The target is the ribosome maturation factor RimP from Lactobacillaceae: MAQAKNQALLDILEPIIADQGLLLWDLNIKQVGGQKTVEVLVDLPEHQNISMAQITEFTQAVNEALDSAEVDPVPGEYMLDIASPGMDRSLALPWHFAWAKDGDLAVTLALFAAKDGQKKWTGEITDLRDTGLTLQTDQEKLEVNFDEIAKAIVAVQF

We start from this nanobody, numbered sequentially like the target: QVQLVESGGGSVQAGGSLRLSCAASGKTYSIYAMGWFRQAPGKEREGVAALSITIGSTYYADSVKGRFTVSLDNAKNTVYLQMNSLKPEDTALYYCAADASDSADMDFFYDDLYWGQGTQVTVSA

Computed backbone of the complex, before any changes:
Amino acid sequence: MAQAKNQALLDILEPIIADQGLLLWDLNIKQVGGQKTVEVLVDLPEHQNISMAQITEFTQAVNEALDSAEVDPVPGEYMLDIASPGMDRSLALPWHFAWAKDGDLAVTLALFAAKDGQKKWTGEITDLRDTGLTLQTDQEKLEVNFDEIAKAIVAVQF
Amino acid sequence: QVQLVESGGGSVQAGGSLRLSCAASGKTYSIYAMGWFRQAPGKEREGVAALSITIGSTYYADSVKGRFTVSLDNAKNTVYLQMNSLKPEDTALYYCAADASDSADMDFFYDDLYWGQGTQVTVSA
Repeated sequence: MAQAKNQALLDILEPIIADQGLLLWDLNIKQVGGQKTVEVLVDLPEHQNISMAQITEFTQAVNEALDSAEVDPVPGEYMLDIASPGMDRSLALPWHFAWAKDGDLAVTLALFAAKDGQKKWTGEITDLRDTGLTLQTDQEKLEVNFDEIAKAIVAVQF
Repeated sequence: QVQLVESGGGSVQAGGSLRLSCAASGKTYSIYAMGWFRQAPGKEREGVAALSITIGSTYYADSVKGRFTVSLDNAKNTVYLQMNSLKPEDTALYYCAADASDSADMDFFYDDLYWGQGTQVTVSA
């Protein structure tokens, strides 16, 4: 399951995302070097790439909305980090795996324990279930439960 | 660099409970998984429980399923191991570990674990 979400922050972000035709990829609150950081990952729907101009426009709208908010949605000092998921897009939420399968994207899985001597597997998702997935590699099909997966990313192709 | 500091170990009678904590500091942004390993005298270190920070999945060794629970406080960069129904067989030095990879190379992820110093858990009959 993904990290806990801040609903007050989501209530501010979601209208802006909808107005600008964006996709909220993920929202995380974490510590980076002792600094509380709110990470907002945004993209375009339908496997389109968000531009820097769109990220800039979104960031400006978010900053304006946060400046105007009656109640600070994140208590204390924090840094706001708004970006796209990037080339090595991390898959965290269940819908992220469905998104990757829908786009016929190759993914790399890091497992908690080895299967057939390997902890890192790359392939395409050919089946997606509530409990796991089937990954088609160059050599074989791998059946993986979600509770075996420590990390998943979109694989970079050359 | 990532530093891990464990706490919460101690002595307890069989059937008792303990809660271990592991606080991470330093460059924690790249940590995608944290977990617990243990090593009993004369035995090899073994994985006990782990949690994906990105996916939220949890992994448990068969010997601890239903008794141990791993959880995360991401705001504090702290992972917990709640150990219930403890048995003498759970006696071991418990290590926190973190897996962080900021490279897309071909290395297997477990080869680059960060380790704490360990905390002793002793369960008496």

All the complexes here are computed, so every binding outcome is a prediction rather than a measurement.

Given Ile55Val, Ser57His and Ser101Leu, the binder is predicted to bind far less readily, with no reliable placement on the target. In the starting CDR2, Ile55 rests against target Ile149 and Lys151, while Ser57 lies against target Asp147 and hydrogen-bonds to the Ile149 backbone. Valine shortens the hydrophobic reach and histidine replaces a small hydroxyl with a ring, so either could be responsible. CDR3's Ser101 only grazes target Lys151. We keep the starting design.

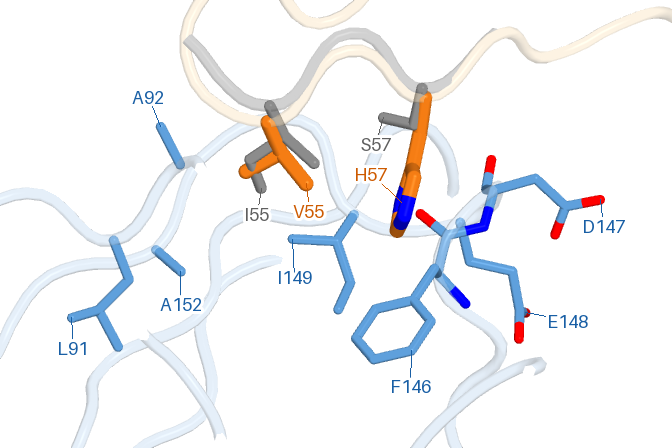
Ile55Val and Ser57His are overlaid on the earlier pose near target Asp147 and Ile149, with old side chains gray, new ones orange and target residues blue. These views use one predicted model apiece and draw its polar contacts as dashes; the description keeps to bonds found in a majority of the models.

Following Gly26Arg, Ser57Asp and Tyr110Met, predicted binding is sharply reduced, and the placement is again uncertain. Aspartate at 57 would put a negative charge beside target Asp147, and it cannot normally donate a hydrogen bond as serine does. But CDR3 also loses the ring that leans on target Lys119, and CDR1 gains bulk near target Gly33, so the cause is unresolved.

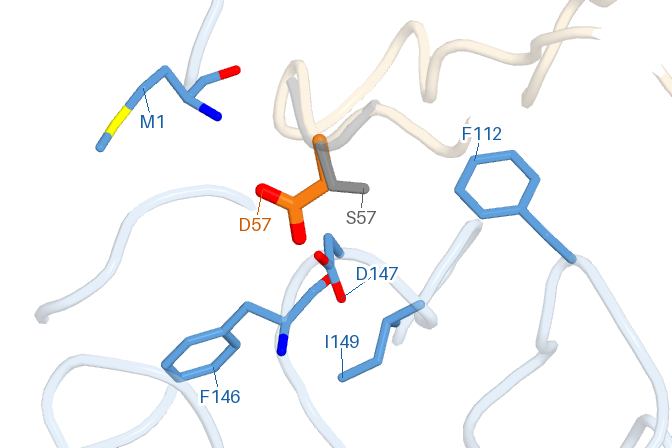
Ser57Asp is overlaid on the earlier pose near target Asp147 and Ile149.

The binder bearing Tyr29Gly, Ala33Leu and Tyr110Thr is expected to stick about as well as the best design so far. In CDR1, leucine at 33 turns a faint contact with target Phe112 into hydrophobic packing. Meanwhile, position 29 stops brushing target Lys30 and Val32, and position 110 lets go of target Lys119. Gains and losses may cancel, and we carry none of these edits forward.

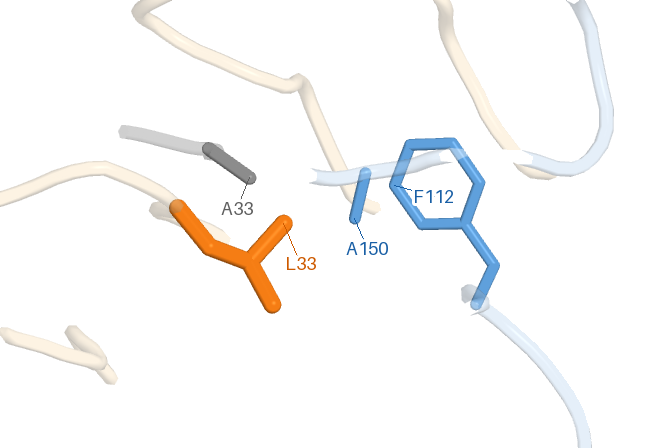
Ala33Leu is shown with target Phe112 and Ala150.

Ala33Met, Gly56Ile and Tyr110Val are predicted to leave a much weaker binder, with no dependable pose. We have just seen a larger residue tolerated at 33 and a small one at 110, which casts some suspicion on position 56. That CDR2 glycine hardly meets target Met1, but it may allow a loop shape that branched isoleucine resists.

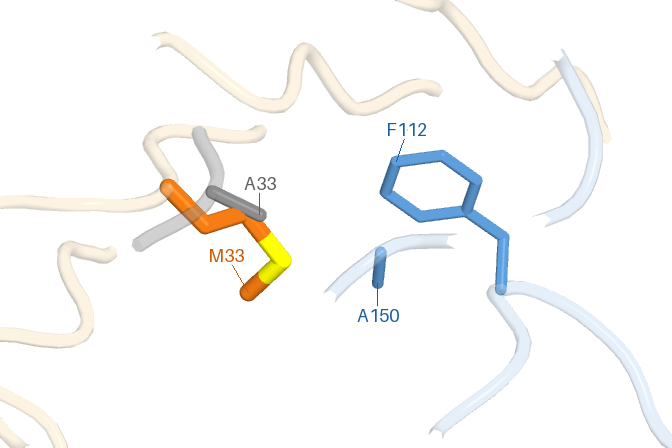
Ala33Met is shown with target Phe112 and Ala150.

Relative to the best design so far, the one with Tyr29Phe, Ser57Thr and Ala104Pro is computed to bind far worse, and it finds no clear position. Threonine keeps the hydroxyl at 57, but its extra methyl might crowd target Asp147 and Ile149. Alternatively, proline could reshape CDR3, even though Ala104 makes no lasting contact. The lightly engaged Tyr29 loses only its hydroxyl.

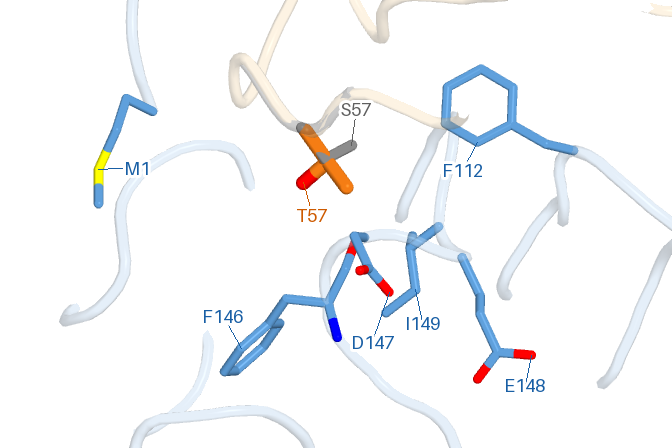
Ser57Thr is overlaid on the earlier pose near target Asp147 and Ile149.

Once Gly26Glu, Ser52Thr and Thr54Ile are made, the binder is predicted to grip far more loosely, without a trustworthy pose. Ser52 in CDR2 sits against target Ala150 and hydrogen-bonds to its backbone, a close approach that may leave little room for a branch. Gly26 and Thr54 only skim the target, though enlarging them could also interfere.

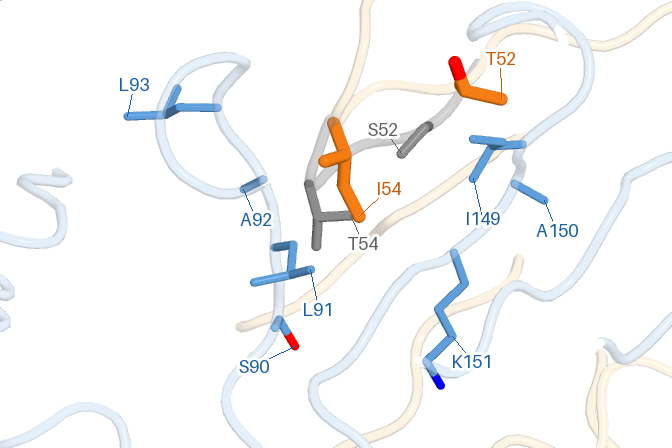
Ser52Thr and Thr54Ile are shown with target Ala92, Ala150 and Lys151.

With Thr28Gln, Phe108Tyr and Tyr110Gln, the binder is now expected to bind less readily. CDR1's Thr28 hydrogen-bonds to the backbone of target Gln31, whereas the longer glutamine merely brushes target Val32 and Gly33. Position 110 loses target Lys119, and position 108 stays marginal. A new hydrogen bond from binder Ser30 to target Lys30 and a salt bridge from binder Asp99 to target Lys151 apparently do not compensate.

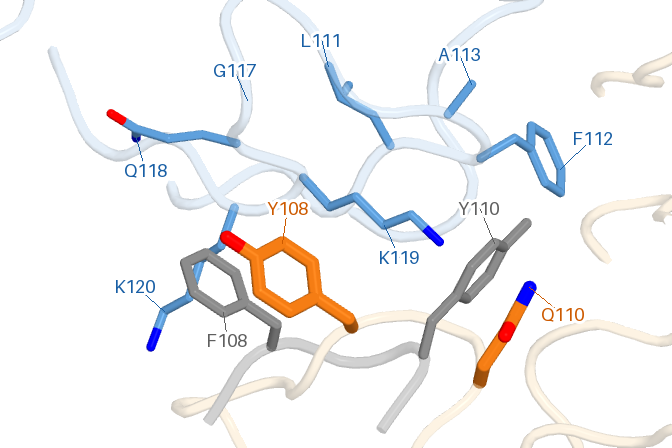
Phe108Tyr and Tyr110Gln are shown with target Lys119 and Lys120.

Following Ala50Trp, Phe108Tyr and Tyr110Val, modelled binding is greatly reduced, and the pose becomes unreliable. Ala50 in CDR2 already reaches target Phe112 with just a methyl group, so tryptophan may simply not fit. The CDR3 edits add a hydroxyl near target Lys120 and remove the ring beside target Lys119, and they may contribute too.

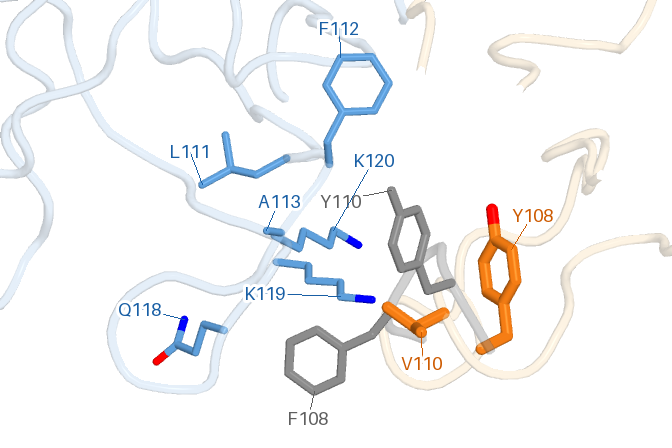
Phe108Tyr and Tyr110Val are overlaid on the earlier pose near target Lys119 and Lys120.

The binder bearing Ser52Arg, Tyr59Phe and Ala104Val is predicted to stick far worse than the best design so far and cannot be placed with confidence. Phenylalanine at 59 preserves the CDR2 ring that meets target Phe112, and Ala104 has no stable contact to lose. The likelier trouble is arginine, long and charged, where serine nestles against target Ala150.

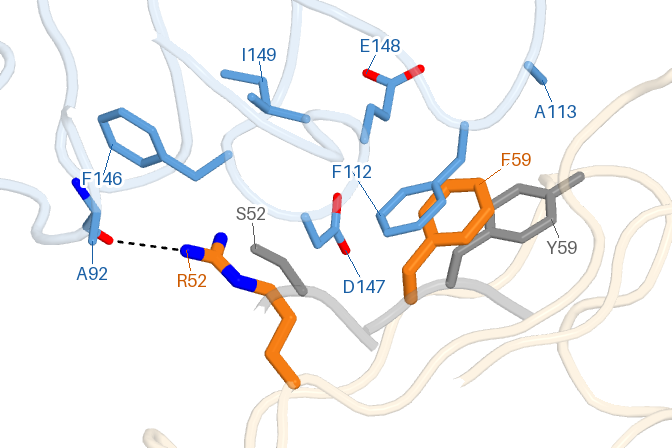
Ser52Arg and Tyr59Phe are shown with target Phe112, Asp147 and Ile149.

Tyr32Phe, Ile55Met and Tyr59Gln leave the binder much weaker by prediction, again without a settled pose. Each alters a packing residue. CDR1's Tyr32 loses its hydroxyl beside target Ala150 and Lys151, Ile55 becomes more flexible beside target Ile149, and position 59 gives up its ring against target Phe112. We cannot separate their effects.

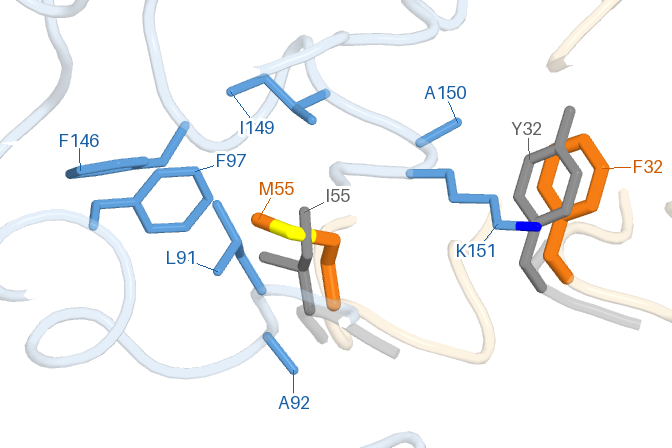
Tyr32Phe and Ile55Met are shown with target Ile149, Ala150 and Lys151.

Relative to the best design so far, still our starting nanobody, the one with Ile53Ser, Tyr59Trp and Met106Thr is predicted to bind better. Tryptophan keeps the contact with target Phe112 and offers a broader aromatic face, a plausible advantage. Position 53 stays out of contact, while CDR3's Thr106 lightly touches target Lys120 and now Lys151. Elsewhere, binder Ile55 reaches target Phe97, and the backbone of binder Tyr29 hydrogen-bonds to target Lys30. The credit belongs to the set, and we carry all three forward.

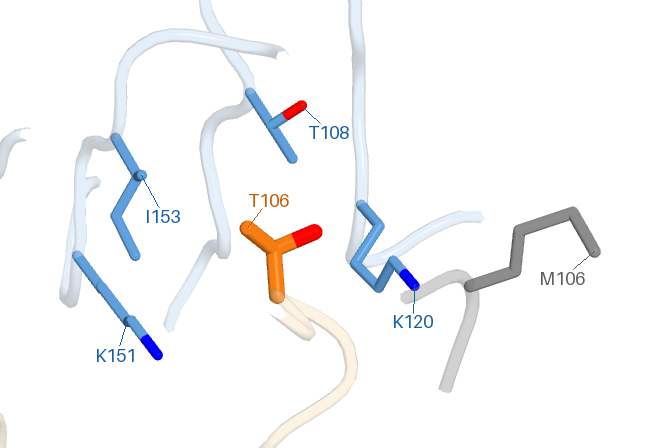
Met106Thr is shown near target Lys120 and Lys151, with the old binder overlaid on the new pose.

Once Tyr29Leu, Ser57Phe and Ser101Tyr are made, the binder is expected to grip far more loosely than this new best, with no credible placement. Tyr29 now lies against target Lys30 and Val32, so losing its ring may matter. Phenylalanine at 57 also removes the hydroxyl that bonds to the target Ile149 backbone, and Tyr101 adds bulk near target Lys151.

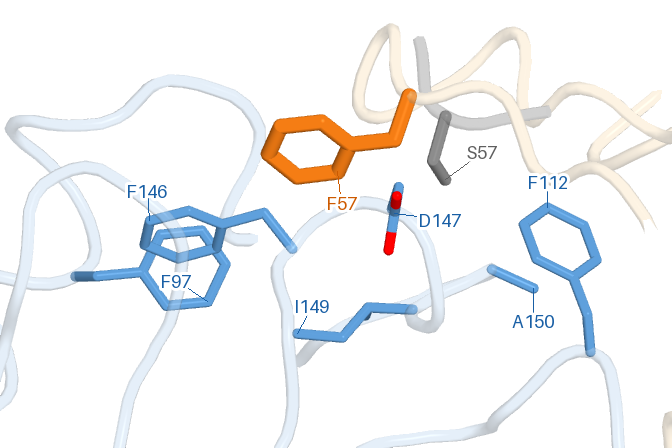
Ser57Phe is shown with target Phe146, Asp147 and Ile149.

Carrying Ile55Tyr, Ser57Trp and Thr58Lys, the binder is predicted to bind far less readily, and its position is uncertain. Ile55 fits against target Phe97, Ile149 and Lys151, while Thr58 only skims target Phe112 and Asp147. Two large rings could overfill this stretch of CDR2. Every replacement of Ser57 so far accompanies a large loss, although always alongside other edits.

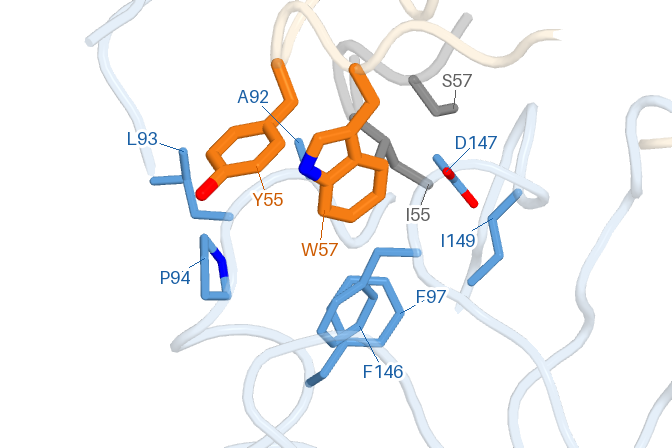
Ile55Tyr and Ser57Trp are shown with target Phe97, Asp147 and Ile149.

Following Leu51Arg, Asp107Ser and Phe109Gln, predicted binding is enhanced. In CDR2, position 51 trades a glancing contact with target Phe112 for a hydrogen bond to the target Ala2 backbone. In CDR3, Ser107 just reaches target Lys151, and position 109 gives up its packing on target Phe112.

The gain may come from the wider rearrangement. Binder Thr28 forms a backbone-to-backbone hydrogen bond with target Gly33, binder Asp99 settles against target Lys151, and binder Phe108 meets target Thr108, although binder Tyr29 slips off target Val32. We keep all three edits.

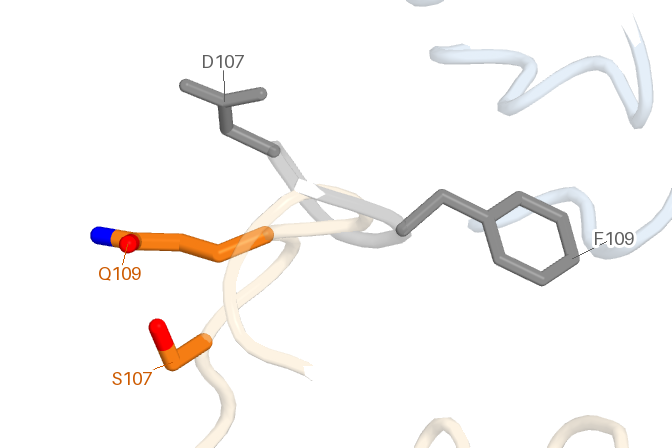
Phe109Gln and Asp107Ser are shown with the old binder overlaid on the new pose and no target residue close enough to draw.

The binder bearing Ala50Val, Gly56Tyr and Asp99Gln is modelled to stick far worse than the best design so far, with no reliable pose. Neutral glutamine cannot maintain the salt bridge from CDR3's Asp99 to target Lys151. Valine may also crowd target Phe112, and tyrosine replaces the flexible glycine near target Ala2. Any of these could explain the loss.

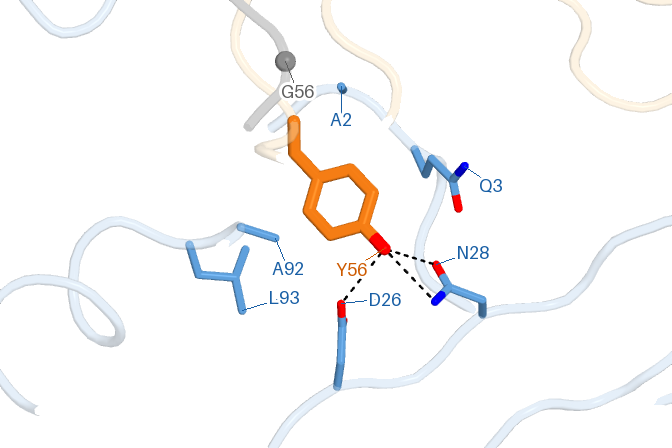
Gly56Tyr is shown with target Ala2, Gln3 and Ala92.

Arg51His, Asp99Thr and Tyr110Phe leave a far weaker predicted binder. Histidine loses the bond to target Ala2, threonine loses the salt bridge to target Lys151, and phenylalanine makes no lasting contact where tyrosine meets target Lys119. Binder Thr28 and Phe108 also lose backbone hydrogen bonds, and binder Ile55 leaves target Phe97. Removing the charge at 99 is common to this design and the previous one, which suggests that it matters.

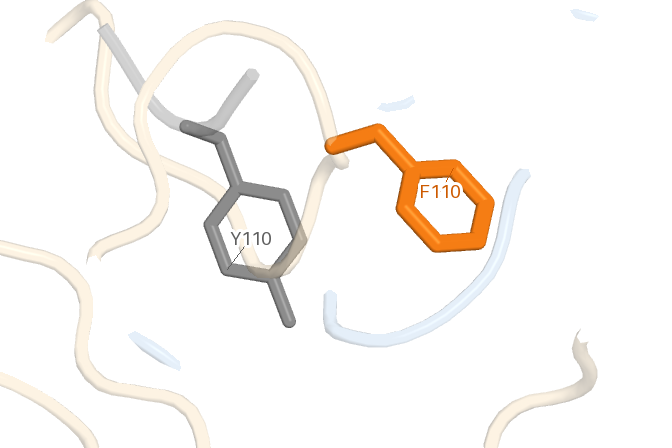
Tyr110Phe is shown with the old binder overlaid on the new pose and no target residue close enough to draw.

Relative to the best design so far, the one with Ser30Asn, Tyr32Trp and Ala33Ile is expected to bind about the same. CDR1 gains locally: Asn30 hydrogen-bonds to target Lys30, Trp32 retains the contact with target Lys151, and Ile33 presses against target Ala150. Elsewhere, binder Ile55 leaves target Phe97, Asp99 lies less snugly against target Lys151, and Phe108 loses its backbone bond to target Lys120. These changes seem to offset one another, and we leave the edits behind.

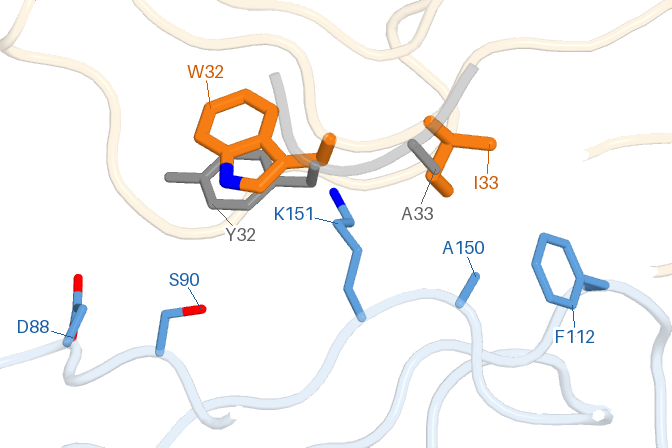
Tyr32Trp and Ala33Ile are shown with target Phe112, Ala150 and Lys151.

Once Phe108Asp, Tyr110Trp and Asp111Glu are made, the binder is predicted to grip more tightly than the best design so far. Binder Phe108 has been covering a patch of target strands that includes Thr108, Ala110, Lys120, Lys151 and Ile153. Aspartate withdraws from it, but Trp110, leaving target Lys119, takes over those residues. Its broad ring plausibly suits their nonpolar groups, including the lysines' hydrocarbon stems. Position 111 stays out of contact. We keep all three edits, without knowing each one's share.

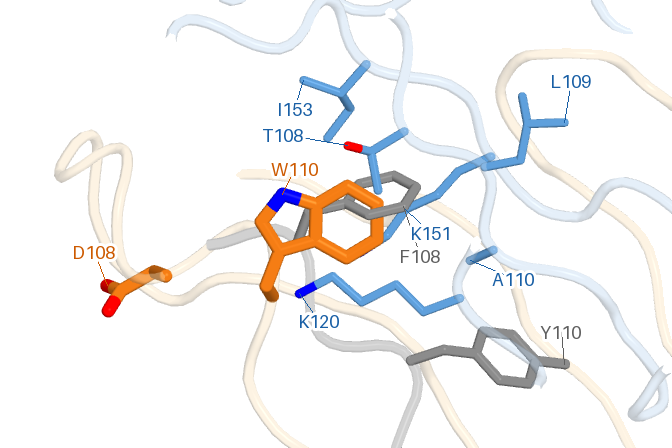
Phe108Asp and Tyr110Trp are shown near target Thr108, Ala110, Lys120, Lys151 and Ile153, with the old binder overlaid on the new pose.

This is our best design overall, with a confidently modelled interface and far better predicted binding than the start. It combines Leu51Arg, Ile53Ser, Tyr59Trp, Met106Thr, Asp107Ser, Phe108Asp, Phe109Gln, Tyr110Trp and Asp111Glu: QVQLVESGGGSVQAGGSLRLSCAASGKTYSIYAMGWFRQAPGKEREGVAARSSTIGSTWYADSVKGRFTVSLDNAKNTVYLQMNSLKPEDTALYYCAADASDSADTSDQWEDLYWGQGTQVTVSA

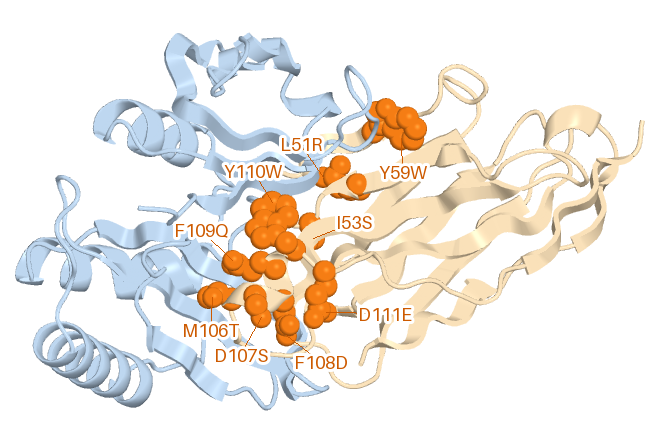
The whole final complex shows the target in pale blue, the binder in pale orange and the side chains that differ from the start as orange spheres.

So what does RimP want from a binder? In CDR2, the predictions favor small serines at 52 and 57, bonding to the backbone of target Ala150 and Ile149, and isoleucine at 55 against target Phe97, Ile149 and Lys151. Target Phe112 is met by a small alanine at 50 and a large aromatic residue at 59.

Around target Lys151, they favor an aromatic residue at binder position 32, a negative charge at 99 and a broad ring over the neighboring strands, supplied here by Trp110. At the edges, binder Thr106 and Gln109 engage target Asp88, with Gln109 also reaching target Lys151 and Ile153. Binder Thr28 pairs with the backbone of target Gly33, and binder Tyr29 rests on target Val32.

The predictions argue against enlarging binder positions 50, 52, 56 or 57, replacing Ile55, or neutralizing Asp99. Because the edits always come in groups, these cautions are inferences: keep the close CDR2 fit and the salt bridge, and look for gains in the aromatic packing around them.